Client: My target is protein N-terminal glutamine amidohydrolase, possibly just one domain of it. Its sequence is MNEESASSEYKVITPSGNQCVYTSCYCEENVWKLCEYIKNQRHCPLEEVYAVFISNERKKIPIWKQKSSRGDEPVIWDYHVILLHASKQGPSFIYDLDTILPFPCSLDVYSMEAFQSDKHLKPAYWRKLRVIPGDTYLKEFASDRSHMKDSDGNWRMPPPAYPCLETPESKMNLDDFICMDPRVGYGEVYSLSDFVKHFGVK

My starting design is a 74-residue minibinder: DERREEAREDIRELERLLDEIARELRRGRRRRASPLLSFAFQIFRRLFRPGYENNPQVRKLFQRFEELMKEAKQ

Backbone model:
Amino acid sequence: MNEESASSEYKVITPSGNQCVYTSCYCEENVWKLCEYIKNQRHCPLEEVYAVFISNERKKIPIWKQKSSRGDEPVIWDYHVILLHASKQGPSFIYDLDTILPFPCSLDVYSMEAFQSDKHLKPAYWRKLRVIPGDTYLKEFASDRSHMKDSDGNWRMPPPAYPCLETPESKMNLDDFICMDPRVGYGEVYSLSDFVKHFGVK
Amino acid sequence: DERREEAREDIRELERLLDEIARELRRGRRRRASPLLSFAFQIFRRLFRPGYENNPQVRKLFQRFEELMKEAKQ
């Protein structure tokens, strides 16, 4: 039976990748806007959606298959932000607006192709992942974009066209999301292997 | 010292990357240069955090980066 209206079998939860709200170098805000879209469209429970901050103590995390990659080399991010859709009853999907992989990409493929393994990397490059529920991210995240301005107040990279994201409690807490100390900030912090194990097997 | 070596590696990668961006822009390939500009900025962010933004070599590279950004818009 073919159902035309949205239902549990309808799996599209975002615009196509090239139609998402996107500002280069503002990955945390791109994912915030993606969470906002998903909440407003109600195509899936927001409880199944997570913002994922990827970083480490040294702010050197390799990710392969990025639009800015040079050939087969990884991009070494200081931090990167992606969206995870982890449904109860099926595979998990990654939404990375800066990847050349599909949008969305299954977690298995993204893990194998974009993350690869930490075991062949020096410990300074091992990836940690902060996984924040989508509703928490929308409620708590704030940025005054001060990290993107020089000492004279000039933009280092063009900002998003929409106003800064703020909450009643804060105008800037980006560092609490980038930090991989589990005692700081929101959500849960995983090693790469634990992240893939936790979300990749249902 | 490991941190100083990491900064030297970042500076070398920036030099390579800015050269490549300049070449792509000279060839009229703005769409190919745009992701490379984003990548270059990520490296600058790593250098700015420990205070390298006042380092003369880093400031010179960032001035060059800003010029390339302007060229990419035109």

Where does it sit?

Consultant: On a site made mostly of loops. Binder helix 2 lies along target V75 to Y79, helix 1 faces R58, K60 and R70, and helix 3 meets R156 and M157. Every structure and outcome here is computed, not measured.

Client: How does E9→D compare with the start, our current lead?

Consultant: It probably matches it. Binder E9, in helix 1, only grazes target K60 and Y125, so the shorter aspartate has little to lose.

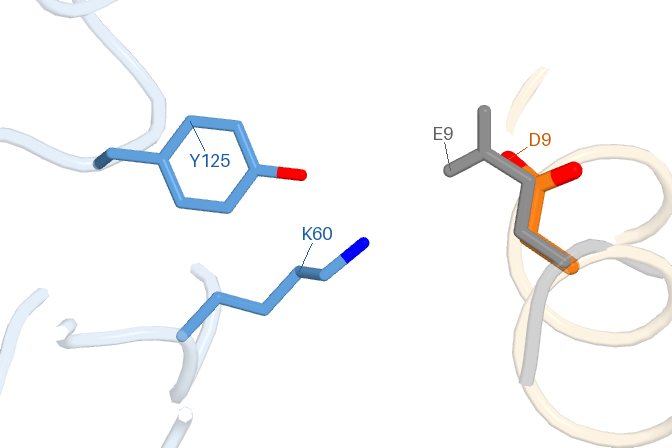
E9→D near target K60 and Y125, with the old side chain gray, the new one orange and target residues blue. These views use one predicted model apiece and draw its polar contacts as dashes; the discussion ignores those that don't recur across predictions.

Client: A colleague thinks R45→L binds more poorly. Is that predicted?

Consultant: Yes. Binder R45, in helix 2, rests against target D78 and Y79 and forms a salt bridge with D78. Leucine cannot pair with that charge, and the mutant has no reliable pose.

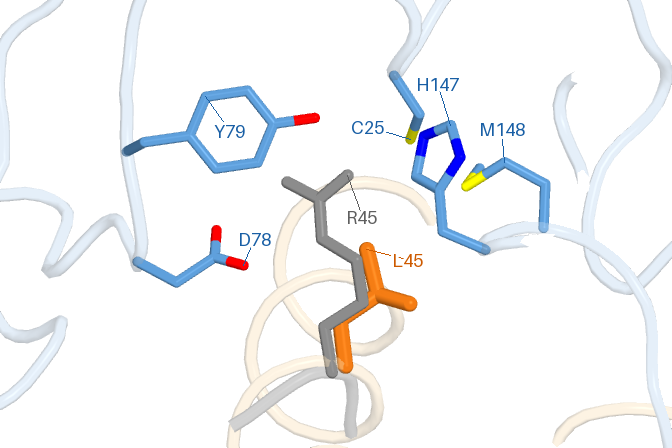
R45→L near target D78 and Y79.

Client: Say we make F65→L. Gain, loss or no real change?

Consultant: A predicted loss. Binder F65, in helix 3, leans on target M157. With leucine the placement becomes uncertain, suggesting that the broad ring matters.

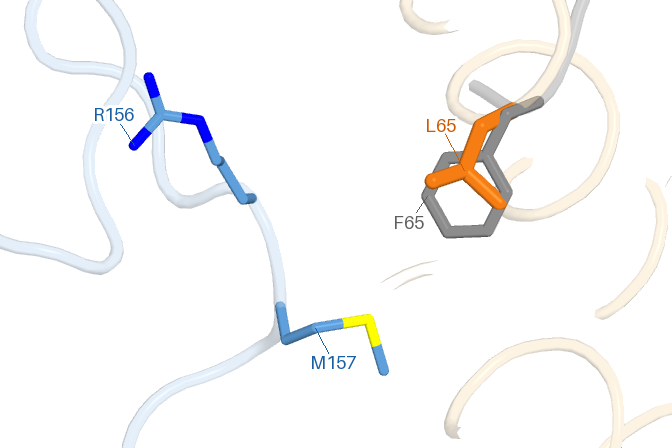
F65→L near target R156 and M157.

Client: Evaluate R49→M.

Consultant: It probably equals the current lead, which stays. Binder R49, in helix 2, sits near the like charge of target K59. Methionine touches that lysine instead, to no evident benefit.

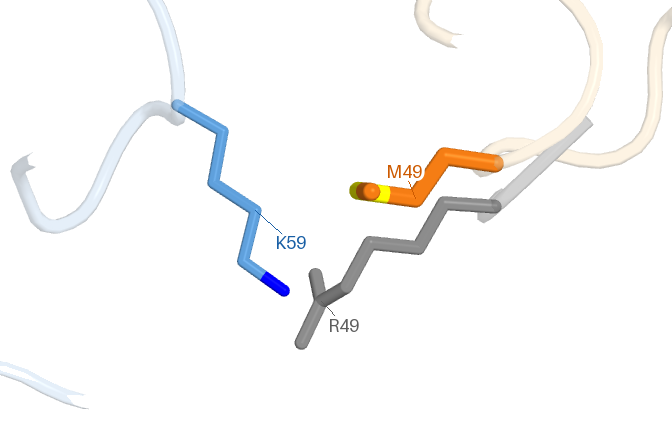
R49→M near target K59.

Client: Is my colleague right that F39→N weakens binding?

Consultant: No, predicted binding is far stronger, and this becomes the current lead. Binder F39, in helix 2, lies against target V75. Asparagine keeps that contact, touches S68 and hydrogen-bonds to its backbone, while binder R46 gains a bond to target K59's backbone. A small amide seems to suit this loop's polar edge.

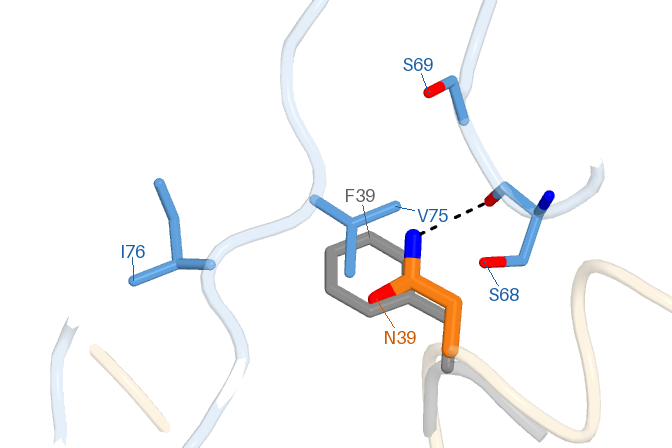
F39→N near target S68 and V75.

Client: Suppose we add F62→W. Gain, loss or neither?

Consultant: No real change is expected. Either ring at this helix 3 position rests on target R156, so the extra size apparently adds nothing.

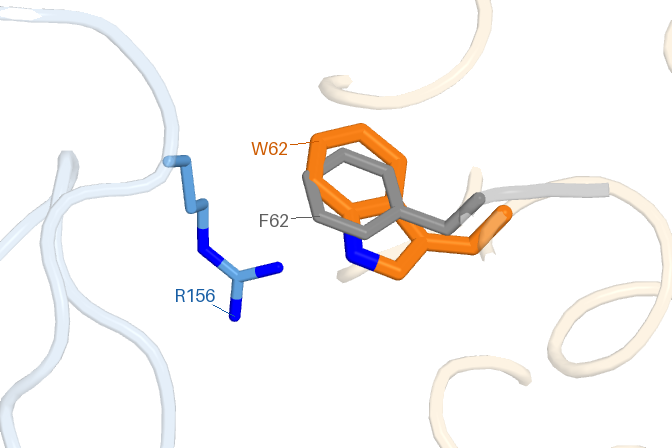
F62→W near target R156.

Client: Assess R32→Y with R49→K.

Consultant: The pair probably underperforms the current lead. Binder R32, in helix 2, hydrogen-bonds to target S69's backbone, whereas tyrosine finds no lasting partner. Lysine keeps the salt bridge that R49 now makes with target D175. Neither change can be blamed individually.

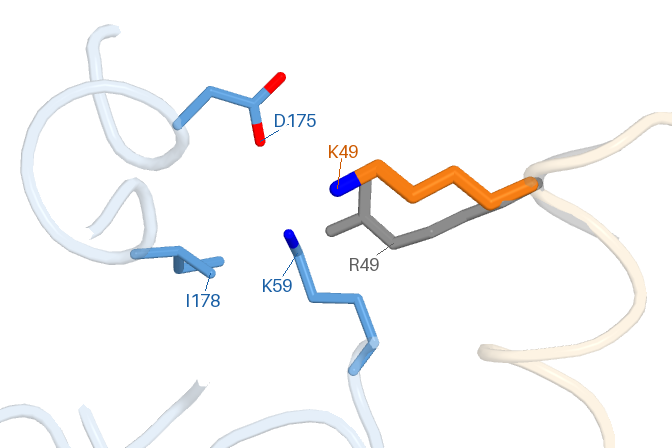
R49→K near target K59, D175 and I178.

Client: Does E20→D with R32→W bind more poorly, as my colleague believes?

Consultant: No, predicted binding is comparable. Either acid at binder position 20, in helix 1, pairs with target R70. Tryptophan drops the S69 bond just as tyrosine does, so that loss alone hardly explains the previous mutant.

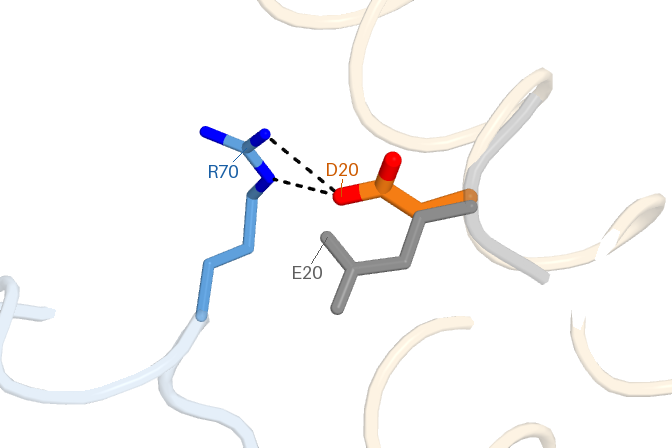
E20→D near target R70.

Client: Say we combine E20→D with R49→Q. What happens?

Consultant: No real change is predicted, so the current lead stays. Aspartate again holds target R70. Glutamine gives up the D175 salt bridge and only brushes target K59, so that bridge looks dispensable.

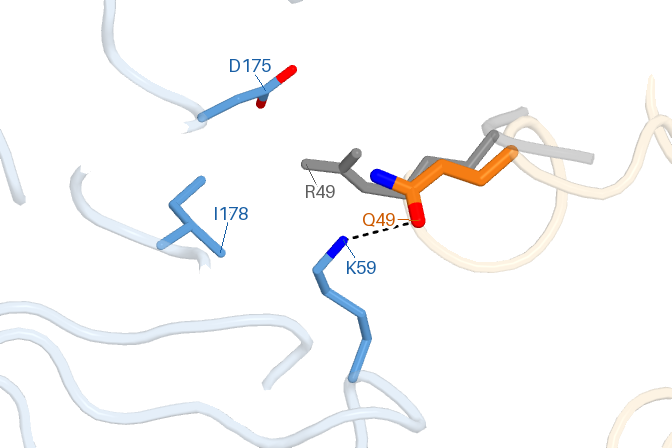
R49→Q near target K59 and D175.

Client: How does F41→R compare?

Consultant: It probably falls far below the current lead. Binder F41, in helix 2, nestles among target C25, M148, R156 and M157. Arginine retains only C25 and M157. It likely fits these sulfur-bearing side chains poorly and brings positive charge close to R156.

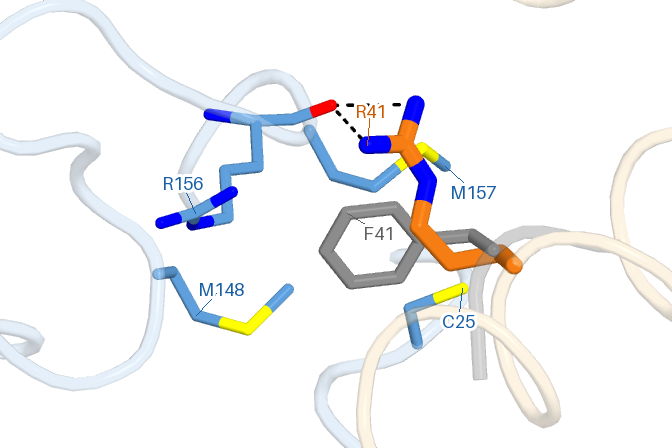
F41→R near target C25, M148, R156 and M157.

Client: My colleague expects weaker binding from E2→Q. Do you?

Consultant: No, it is modelled as comparable. In the current lead, binder E2, early in helix 1, has no stable contact, and glutamine merely skims target R58.

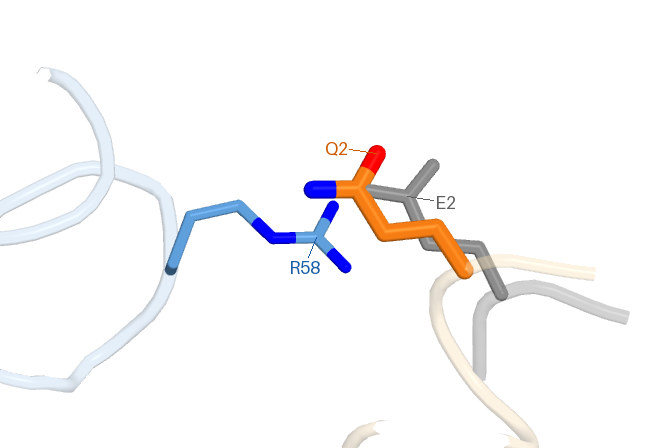
E2→Q near target R58.

Client: And if we introduce R16→E?

Consultant: No real change is expected. Binder R16, in helix 1, pairs with target E73 but sits near the positive R70. Glutamate pairs with R70 instead, trading one salt bridge for another.

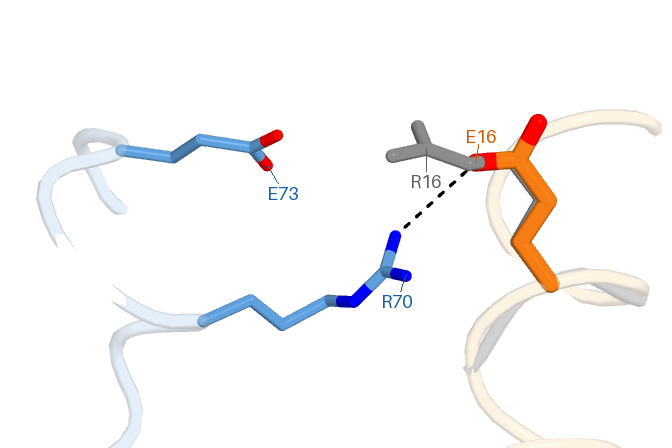
R16→E near target R70 and E73.

Client: Evaluate R45→N.

Consultant: It probably does far worse than the current lead. Besides pairing with target D78, binder R45 here hydrogen-bonds to Y79 and the backbone of C25. Asparagine is short and neutral, and no dependable pose emerges. Polarity alone appears insufficient.

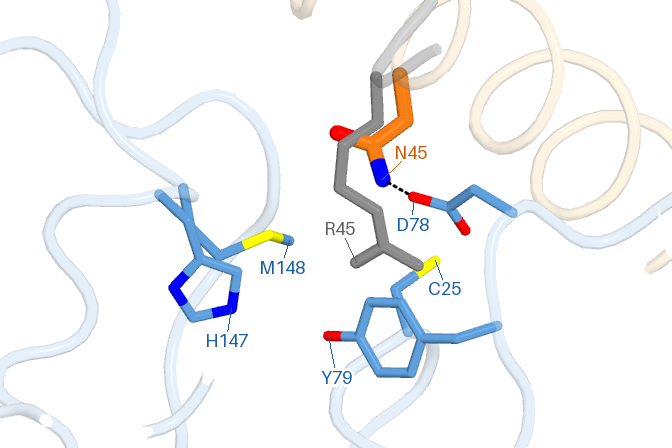
R45→N near target C25, D78 and Y79.

Client: Is R45→K with F62→W weaker, as my colleague suspects?

Consultant: No, computed binding is similar, and the current lead stays. Lysine loses the target C25 and Y79 bonds but keeps the D78 salt bridge, while tryptophan still meets R156. Set beside leucine and asparagine, this suggests that position 45 chiefly needs a long, positive side chain.

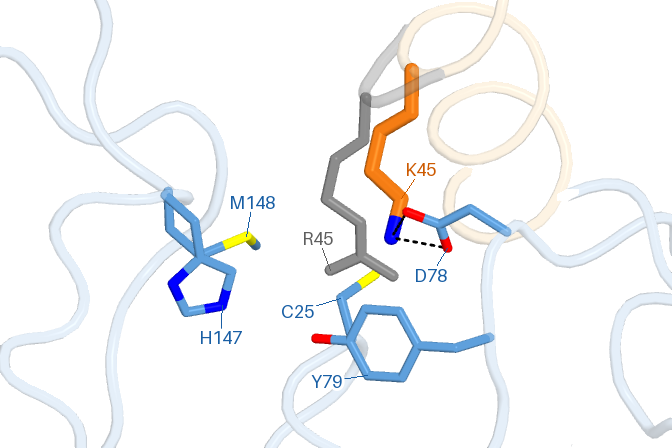
R45→K near target C25, D78 and Y79.

Client: Say we make S38→L and R46→M. Gain, loss or neither?

Consultant: A predicted loss. Both lie in helix 2. Binder S38 hydrogen-bonds to target S24, which leucine only touches. Binder R46 bonds to the backbones of target K59 and I76, whereas methionine just rests against K60 and I76. Either change could be responsible.

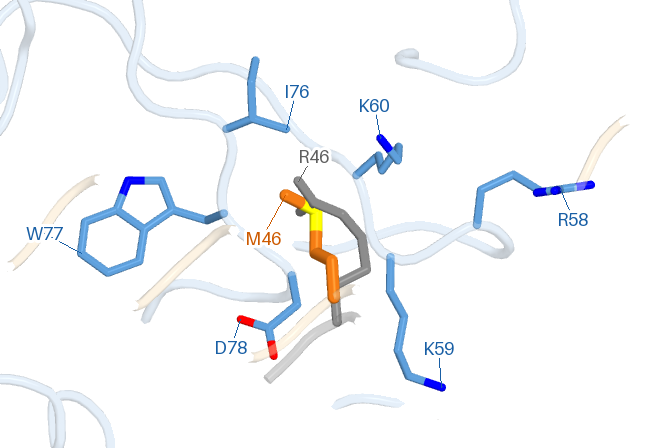
R46→M near target K59, K60 and I76.

Client: Assess R46→L alone.

Consultant: It probably underperforms the current lead by a wide margin. Leucine touches target K60, I76 and D78 but, like methionine, cannot make arginine's backbone bonds. Binder R45 also loses its bond to target C25, and a new salt bridge from binder D10 to target K60 does not compensate. Position 46 seems to need a hydrogen-bond donor with reach.

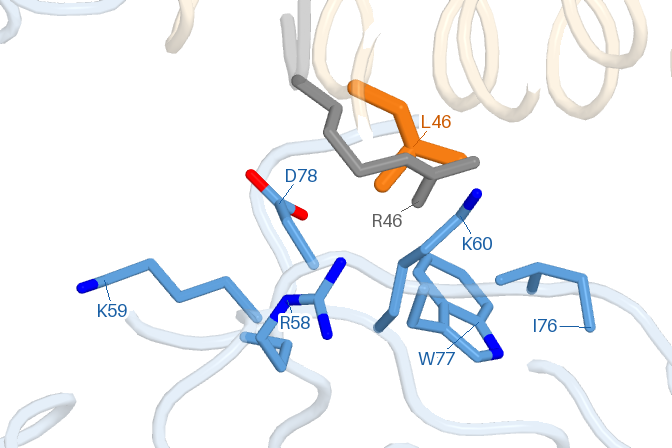
R46→L near target K59, K60, I76 and D78.

Client: Is my colleague right that P35→Q with S38→Q binds more poorly?

Consultant: No, it is predicted to bind more strongly and becomes the current lead. At binder position 35, in helix 2, contact shifts from target S68 to K67. Binder Q38 trades serine's bond with target S24 for bonds to Y22 and D98, and lies against C25 and W77. Its longer reach is a plausible explanation, but neither change appears alone.

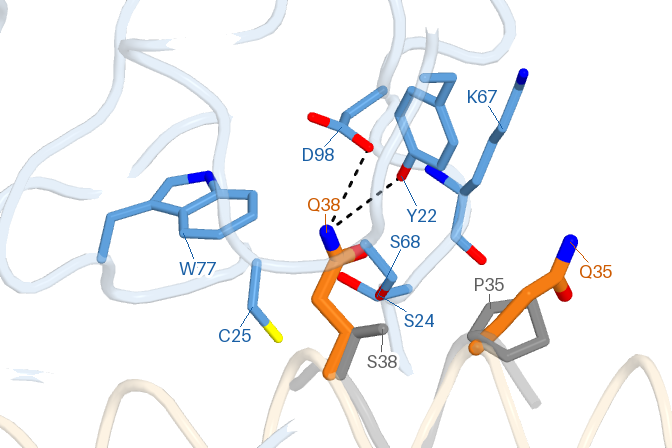
S38→Q and P35→Q near target Y22, S24, K67, W77 and D98.

Client: Which design is best overall?

Consultant: The one carrying F39→N, P35→Q and S38→Q. It is predicted to bind far better than the start, with a confidently modelled interface. Its sequence is DERREEAREDIRELERLLDEIARELRRGRRRRASQLLQNAFQIFRRLFRPGYENNPQVRKLFQRFEELMKEAKQ

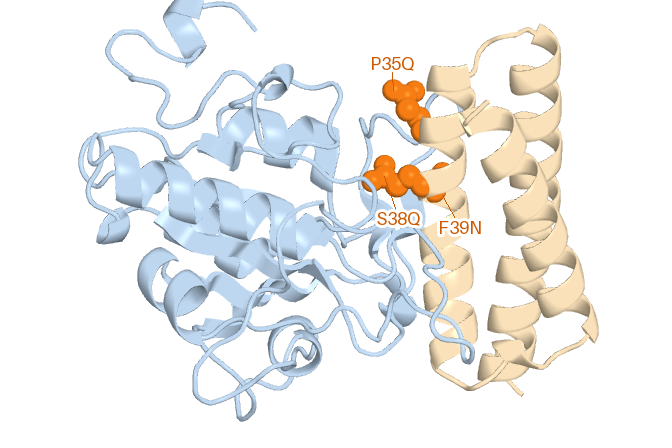
The final complex, with the target pale blue, the binder pale orange and side chains that differ from the start as orange spheres.

Client: What does this target want from a binder?

Consultant: The predictions favor an interface carried by binder helix 2. They favor phenylalanine at 41 among target C25, M148 and M157, a long positive side chain at 45 for target D78, and arginine at 46 for the backbone around target K59 and I76. Asparagine at 39 suits the target S68 loop, and glutamines at 35 and 38 help as a pair. In helix 3, phenylalanine at 65 is preferred against target M157.

Binder positions 2, 9, 16, 20, 49 and 62 tolerate at least some substitution. The predictions argue against arginine at 41, neutral residues at 45, aliphatic ones at 46 and leucine at 65, and against combining tyrosine at 32 with lysine at 49.